# Fitting antibody loops to a head-tail adaptor protein

The surface covered by this antibody lay mostly on the strands of a head-tail adaptor protein from Ligilactobacillus, with a short stretch of helix beside them. It offered a run of arginine and lysine side chains, some acidic residues, and the aromatic rings of a tryptophan and a phenylalanine.

Target sequence: MVKGLNPARMRKRADFGRLASIGKVNPNTGKAIQGFVADFSIWYGDYTLTLSQRLAYHGLDESLARVIFIRHNTKVTEMYKVQLEGKLYDIQEIQADDGLTADGFDLIALKKVKISGK

Starting antibody Fv: VH: QVQLQQSGPRLVRPSQTLSLTCAISGDSVTSNFVQWSWIRQSPSRGLEWLGRTTIDDEDSDDYAVSVKSRITVNPDTSRNQFTLQLNSVTPEDTALYYCARFRFGDDDGPNAFDYWGQGTLVTVSS VL: QSALTQPASVSGSPGQSITISCTGTSSDIGSFNDVSWYQQHPDKAPKVLLYEVSKRPSGVSSRFSGSKSGNTASLTISGLQAEDQADYHCSSYAGGQKYVFGGGTKLTVL

The predicted pose of the binder on its target:
Amino acid sequence: MVKGLNPARMRKRADFGRLASIGKVNPNTGKAIQGFVADFSIWYGDYTLTLSQRLAYHGLDESLARVIFIRHNTKVTEMYKVQLEGKLYDIQEIQADDGLTADGFDLIALKKVKISGK
Amino acid sequence: QVQLQQSGPRLVRPSQTLSLTCAISGDSVTSNFVQWSWIRQSPSRGLEWLGRTTIDDEDSDDYAVSVKSRITVNPDTSRNQFTLQLNSVTPEDTALYYCARFRFGDDDGPNAFDYWGQGTLVTVSS
Amino acid sequence: QSALTQPASVSGSPGQSITISCTGTSSDIGSFNDVSWYQQHPDKAPKVLLYEVSKRPSGVSSRFSGSKSGNTASLTISGLQAEDQADYHCSSYAGGQKYVFGGGTKLTVL
Repeated sequence: MVKGLNPARMRKRADFGRLASIGKVNPNTGKAIQGFVADFSIWYGDYTLTLSQRLAYHGLDESLARVIFIRHNTKVTEMYKVQLEGKLYDIQEIQADDGLTADGFDLIALKKVKISGK
Repeated sequence: QVQLQQSGPRLVRPSQTLSLTCAISGDSVTSNFVQWSWIRQSPSRGLEWLGRTTIDDEDSDDYAVSVKSRITVNPDTSRNQFTLQLNSVTPEDTALYYCARFRFGDDDGPNAFDYWGQGTLVTVSS
Repeated sequence: QSALTQPASVSGSPGQSITISCTGTSSDIGSFNDVSWYQQHPDKAPKVLLYEVSKRPSGVSSRFSGSKSGNTASLTISGLQAEDQADYHCSSYAGGQKYVFGGGTKLTVL
């Protein structure tokens, strides 16, 4: 059994989408208010990293926030923003399943969205 | 081929605990890509999702907001079944209760409640 | 709070086609293809008819078809038969971990 991967924990949906104008304007600055606009959603579970895995990810990206797993799905690419439980993330890396089993899972490394000025 | 068989009392007094059991055949309570759920139906509320089996800890999304302070849904792996416990019932909990399987997680999966138990009409009355 | 809007009732004669609408918002039906339809005969549990807008589970007649346009999903029953007399429920994913149901539509076959 792969540590940190428990399919029974696939309890919630991850919304994949983009930041776009929501049709409102900040009255103080005049700039369009950006909001998350979902394109599709996929069931996910949280993946628990071992200490060695966490150290390996830290060496690649200091802003790593969490890793999730999904059932293998080719629609998911690094171009998407991901909303989980009201919080917004960027995709750092996708470790896709190679298709050797019918129950293959993709791992998605997520990092916090940088919010300049806000 | 999947069958869900419900059992439990049909009359419960106010303030007591409503307990129902759903036995599974043709599948396992531990199967991947399914959520074992309870749904109730009344004329005033229609279909109302109540909750699903919990895993390991309390997840606020496993239960509907309207009942989450009073509900517990537990798997029983040894008997291949799951249970509903709804505490402190009132007459507003009178409804037809269903267990159901929600299947998800593949491109051809329904993302829907694809198998339902036979239903149990539970009356809460003194 | 916002539910999917279905007509309370529809009726048709044997052999006709009828359509039941399910209207939501741009945040549910408009954004996601996770619309499901359930048929419920009196005193029976609901039975899934369609999922992902238009897909039929094995064993469901091709007389049942589904579509969506904008924020409205539709269930169409062609070649209406007496046994189609039932309640019909729609549901959709609404983003943010939420699922919403329609109020149900009673179909009467005259």

All structures and effects described here were predicted by computer, and none was tested in the laboratory. Each step changed the parent sequence, meaning the best design up to that point. Antibody residues are labelled heavy or light, and all others belong to the target. Numbering runs sequentially along each chain.

## 1. Heavy 33 and heavy 104

Replacing F with D at heavy position 33 and F with W at heavy position 104 was expected to reduce affinity. Heavy F33 had rested against target M10, R71 and F105, and heavy F104 against M10 and W43. The variant could not be placed reliably. A charge in a partly nonpolar patch or an oversized ring might have been responsible, and neither was kept.

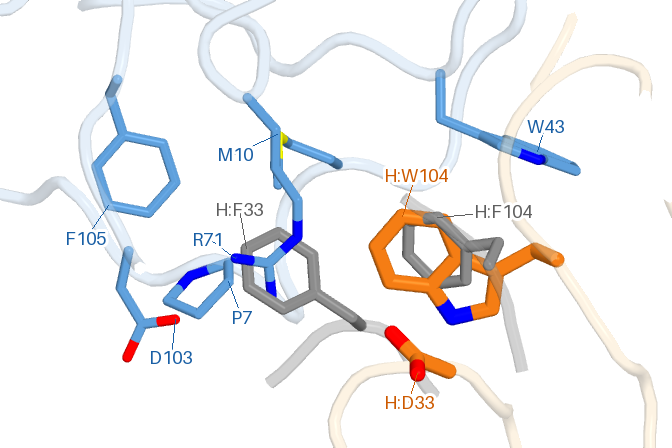
F to D at heavy 33 and F to W at heavy 104, old side chains gray and new ones orange, with target M10, W43, R71 and F105 in blue. Throughout, dashed lines are the polar contacts of just the one model drawn; some don't hold up in repeat predictions, and the text doesn't count them.

## 2. Light 96

G to N at light position 96, in CDR-L3, was expected to reduce affinity. The glycine backbone had formed a hydrogen bond with target D15. Asparagine restricts the backbone more, which may have mattered in this parent sequence, but no dependable structure emerged to show it. The replacement was set aside.

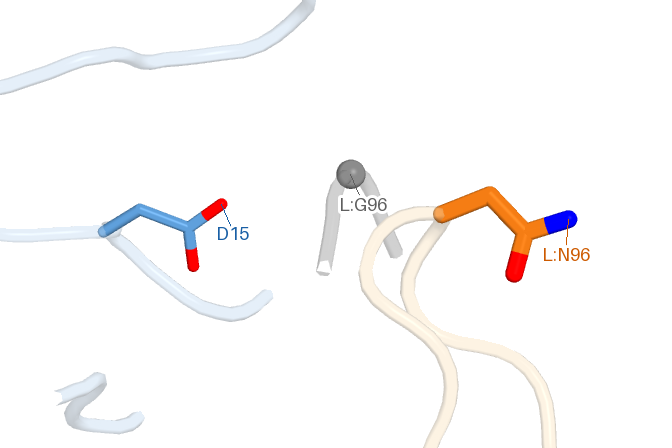
G to N at light 96, overlaid on the parent's pose beside target D15.

## 3. Light 99

Reduced affinity was expected from Y to Q at light position 99. This CDR-L3 tyrosine had hydrogen-bonded to target R13 and leaned on W43. Glutamine can form hydrogen bonds but lacks the ring and its reach, a plausible cost, although the variant's placement was uncertain. Tyrosine stayed.

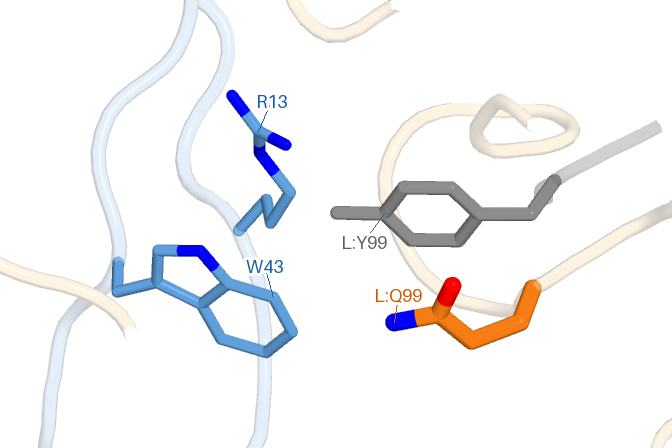
Y to Q at light 99, laid onto the parent's pose with target R13 and W43.

## 4. Heavy 53

In CDR-H2, T to Y at heavy position 53 was expected to reduce affinity and was dropped. The threonine had bonded to target R11 through its backbone, which tyrosine could in principle also do. With no trustworthy pose for the variant, the contacts left the result unexplained.

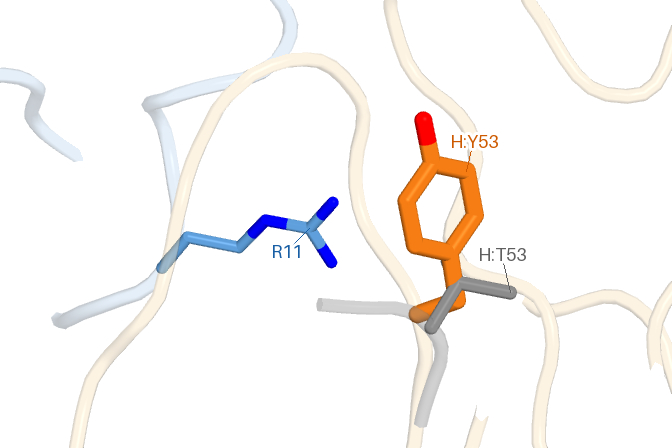
T to Y at heavy 53, superimposed on the parent's pose near target R11.

## 5. Heavy 32 and light 97

Together, N to D at heavy position 32 and Q to N at light position 97 were expected to enhance affinity greatly. Heavy 32, in CDR-H1, moved its contact along the target helix from P7 to A8. The shorter light N97 still lay against K12 and R13 and bonded to the R13 backbone.

The whole antibody also shifted. Heavy Q35 gained a hydrogen bond to the R11 backbone as heavy R52 lost its own, and heavy F33 left target R71 and F105 while picking up A8. Extra negative charge may have suited this basic surface, but neither replacement was tried alone. The pair entered the parent sequence.

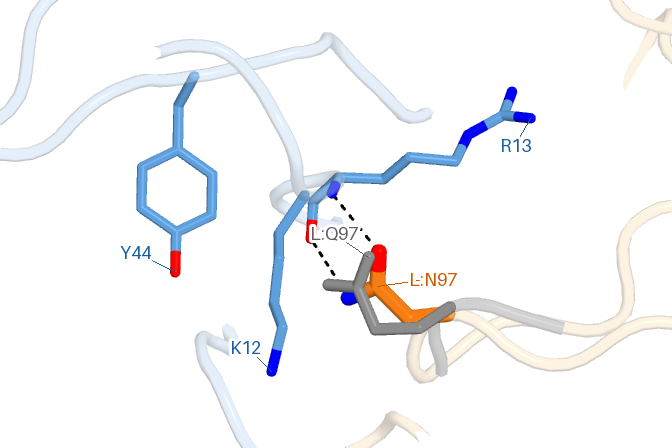
Q to N at light 97, with target K12, R13 and Y44.

## 6. Heavy 57 and light 93

D to H at heavy position 57, with Y to D at light position 93, was expected to reduce affinity sharply. Heavy D57 had made no lasting contact, whereas light Y93 had lain against target R13 and D15 and hydrogen-bonded to the latter. The new complex was poorly defined, but swapping that ring for an acid beside acidic D15 seemed the likelier problem. Both were discarded.

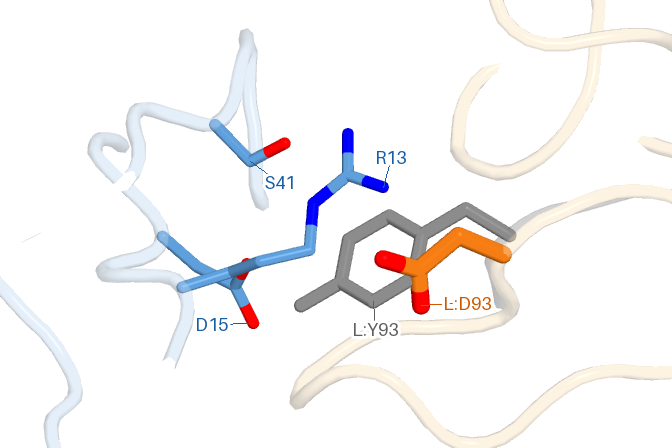
Y to D at light 93, overlaid on the parent's pose with target R13, D15 and S41.

## 7. Heavy 106

Enhanced affinity was expected from D to E at heavy position 106, in CDR-H3. The aspartate had formed a salt bridge with target R71. Glutamate, longer by a methylene, gave up that bridge but still touched R71, while settling against W43 and hydrogen-bonding to its backbone. Heavy Q35 lost its contact with W43. The exchange apparently paid off in this setting, and the replacement was carried forward.

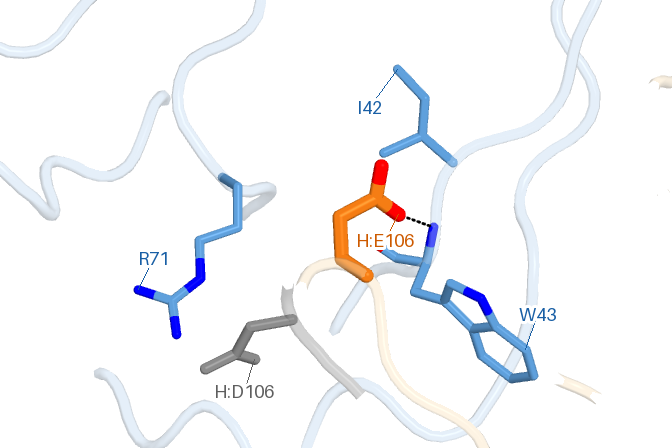
D to E at heavy 106, beside target I42, W43 and R71.

## 8. Heavy 110 and light 96

This step combined P to I at heavy position 110 with G to N at light position 96, and was expected to enhance affinity. Neither residue at heavy 110 held steadily to the target. Light N96 kept the backbone bond to D15, touched Q83 and bonded to the G86 backbone. Elsewhere, heavy D61 gained a salt bridge with K12, and heavy N111 packed against W43.

The same asparagine had fared worse in step 2. Its value may have depended on the intervening changes, or removing the CDR-H3 proline may have supplied the benefit. Both replacements joined the parent sequence.

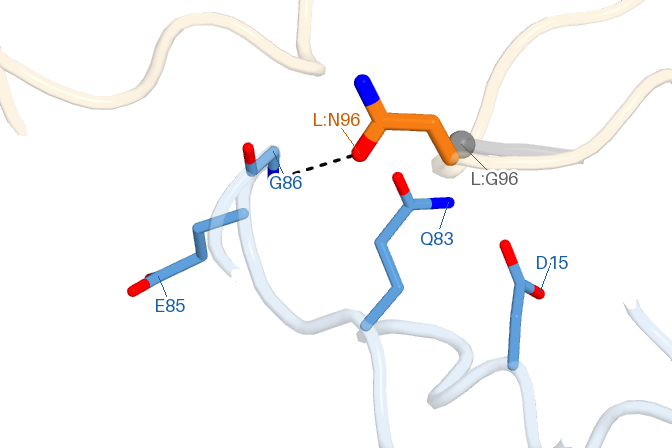
G to N at light 96, with target D15, Q83, E85 and G86.

## 9. Light 31 and light 99

S to H at light position 31 and Y to W at light position 99 were jointly expected to reduce affinity. Histidine preserved serine's bond to the target A38 backbone and added packing along V37, A38 and D39. Tryptophan only grazed R13, losing tyrosine's hydrogen bond, and the backbone bond from heavy V34 to R11 also disappeared. Those losses perhaps outweighed the added packing, and the parent sequence stood.

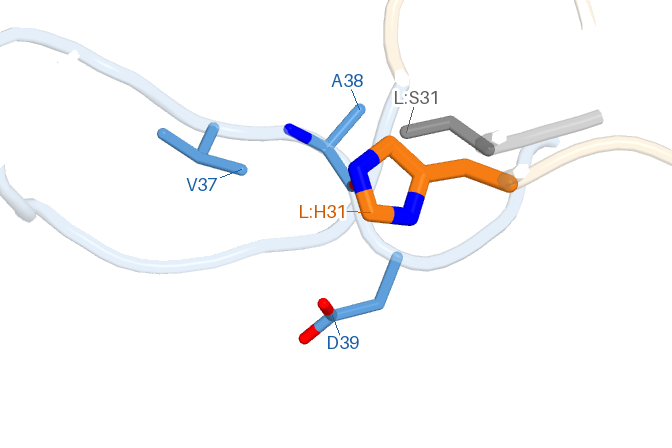
S to H at light 31, alongside target V37, A38 and D39.

## 10. Light 34

On its own, D to Y at light position 34 was expected to reduce affinity substantially. This CDR-L1 aspartate had formed a salt bridge with target R13, whereas tyrosine merely rested against it. Packing of heavy I55 on R11 and light N96 on Q83 was lost too. A neutral ring seemed a poor substitute for a charge partner, so aspartate remained.

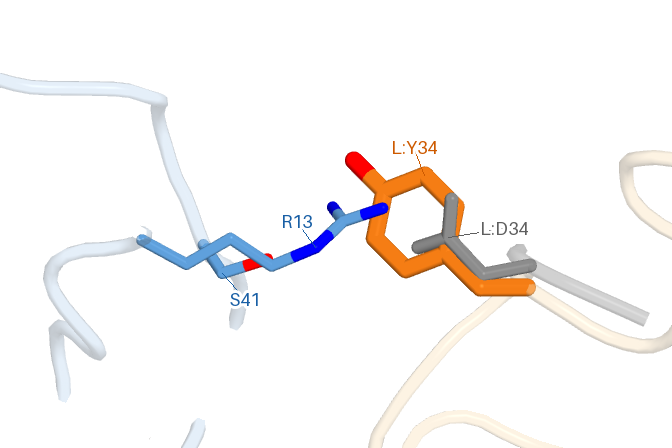
D to Y at light 34, with target R13 and S41.

## 11. Heavy 104 and light 99

A reduction in affinity was expected when F to S at heavy position 104 accompanied Y to P at light position 99. The small serine still touched target W43 but lost phenylalanine's contact with R11. Proline, lacking a hydroxyl, let go of R13. The antibody also moved, drawing heavy D32 and heavy F33 away from A8. Either missing ring could have contributed, and neither replacement was retained.

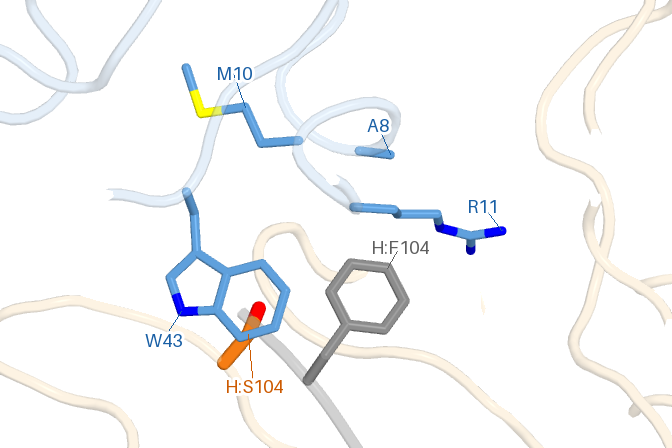
F to S at heavy 104, near target A8, M10, R11 and W43.

## 12. Heavy 59 and light 93

D to W at heavy position 59 plus Y to K at light position 93 was expected to reduce affinity severely. Heavy D59 had paired with target K12, though close to acidic E85, and light Y93 had spanned R13 and D15. No credible arrangement was found for the variant. Losing the salt bridge or bringing lysine near positive R13 might have hurt. The parent sequence was unchanged.

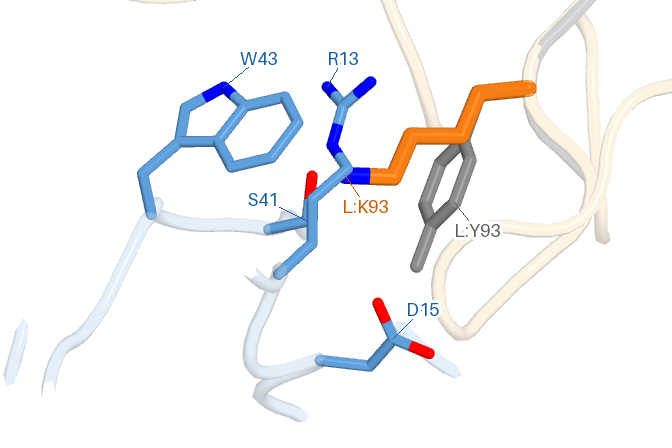
Y to K at light 93, laid onto the parent's pose with target R13, D15, S41 and W43.

## 13. Light 32 and light 97

Much reduced affinity was expected for F to I at light position 32 with N to E at light position 97. Light F32 had covered target A38, F40 and S41, while light N97 had touched K12 and bonded to the R13 backbone. Branched isoleucine may have covered the strand less well than a flat ring, and glutamate lacks asparagine's side-chain hydrogen bond donor. The structure was too uncertain to decide, and both were rejected.

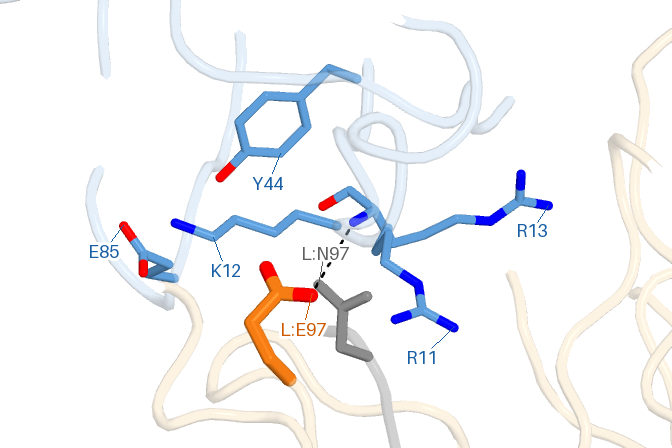
N to E at light 97, among target R11, K12, R13, Y44 and E85.

## 14. Heavy 52 and heavy 106

R to K at heavy position 52 and E to D at heavy position 106 were expected to leave affinity about the same. The arginine had sat near the like charge of target K12, while lysine just brushed R11. Heavy D106 left R71, touched I42 and W43, and kept the W43 backbone bond, so that bond did not require glutamate's length. Heavy D59 lost its salt bridge with K12. Gains and losses may have cancelled, and the parent sequence was kept.

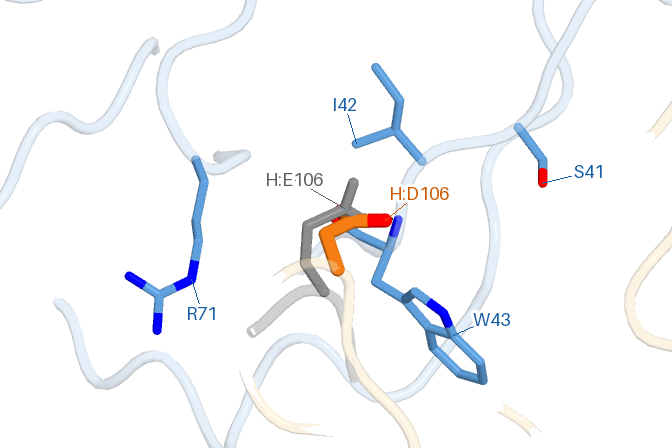
E to D at heavy 106, with target S41, I42, W43 and R71.

## 15. Heavy 107 and light 32

Pairing D to Y at heavy position 107 with F to G at light position 32 was expected to reduce affinity greatly. One replacement removed the charge that had paired with target R71, and the other removed the ring lying across A38, F40 and S41. Either loss could have mattered, but the variant's position remained unresolved. Neither went forward.

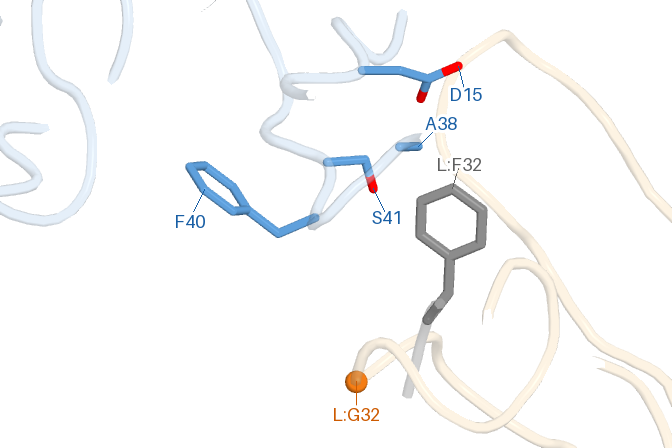
F to G at light 32, superimposed on the parent's pose with target D15, A38, F40 and S41.

## 16. Light 32 and light 96

A large reduction in affinity was expected from F to G at light position 32 combined with N to S at light position 96. Glycine again offered no side chain to the target strand around F40, and serine may have been too short to reach Q83 and G86 as asparagine had. No reliable pose was available to check either idea. The pair was dropped.

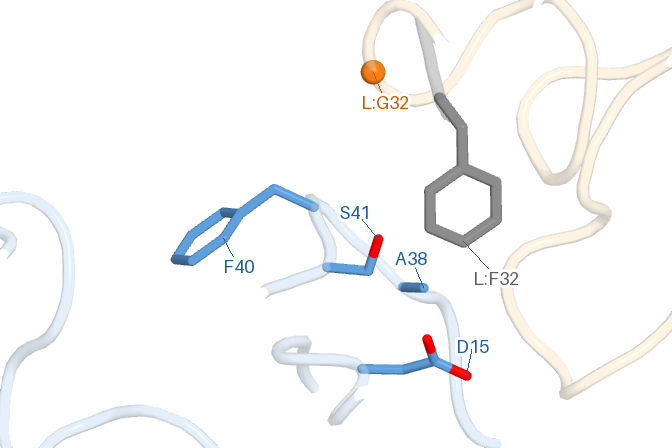
F to G at light 32, overlaid on the parent's pose beside target D15, A38, F40 and S41.

## 17. Heavy 34 and light 96

V to S at heavy position 34 and N to T at light position 96 were expected to reduce affinity steeply. Heavy V34 had bonded to target R11 through its backbone, and light N96 had engaged D15, Q83 and G86. Neither new residue maintained a contact, and heavy D62 lost its salt bridge with K12. Because even backbone bonds vanished, the loops may have changed shape. Neither replacement was adopted.

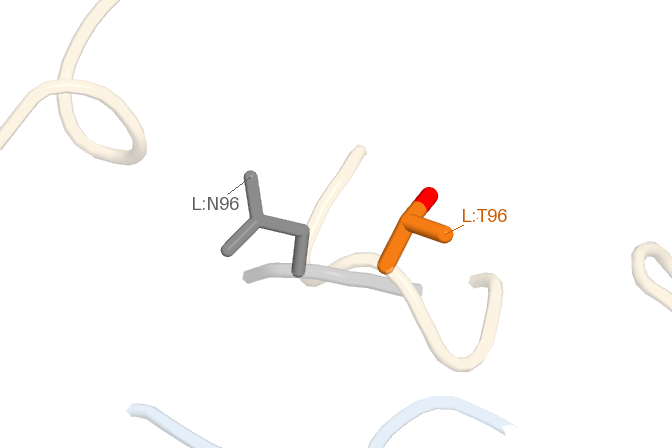
N to T at light 96, with the parent antibody laid onto the variant's pose and no target residue near enough to draw.

## The resulting design

The best design came from step 8 and was expected to have greatly enhanced affinity over the start. It carried N to D at heavy 32, D to E at heavy 106, P to I at heavy 110, G to N at light 96 and Q to N at light 97.

Final sequence: VH: QVQLQQSGPRLVRPSQTLSLTCAISGDSVTSDFVQWSWIRQSPSRGLEWLGRTTIDDEDSDDYAVSVKSRITVNPDTSRNQFTLQLNSVTPEDTALYYCARFRFGEDDGINAFDYWGQGTLVTVSS VL: QSALTQPASVSGSPGQSITISCTGTSSDIGSFNDVSWYQQHPDKAPKVLLYEVSKRPSGVSSRFSGSKSGNTASLTISGLQAEDQADYHCSSYAGNNKYVFGGGTKLTVL

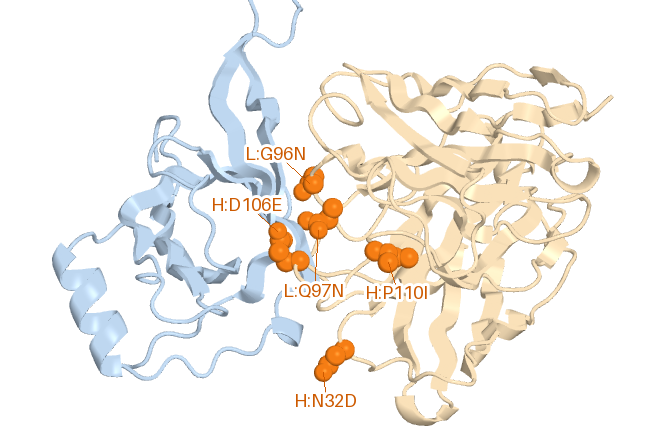
The whole final complex, with the target pale blue, the antibody pale orange and side chains that differ from the start as orange spheres.

## What this target wants from a binder

The predictions favored acidic partners for the target's basic residues. The clearest case was light D34 opposite R13. Heavy D59, heavy D61 and the framework residue heavy D62 met K12, and heavy D107 met R71.

They also favored aromatic rings over the strands: light F32 across A38, F40 and S41, and heavy F102 and heavy F104 on W43. Tyrosine suited light 93 and light 99, where it supplied hydrogen bonds to D15 and R13, respectively.

Polar side chains that reached the target backbone completed the modelled interface: heavy Q35 at R11, light N97 at R13, light N96 at G86 and heavy E106 at W43. The preferences at light 96 and heavy 106 appeared to depend on the surrounding sequence.

The predictions argued against trading a salt bridge for bulk, and against removing, enlarging or putting charges in place of the contacting rings, although much of that evidence came from paired replacements.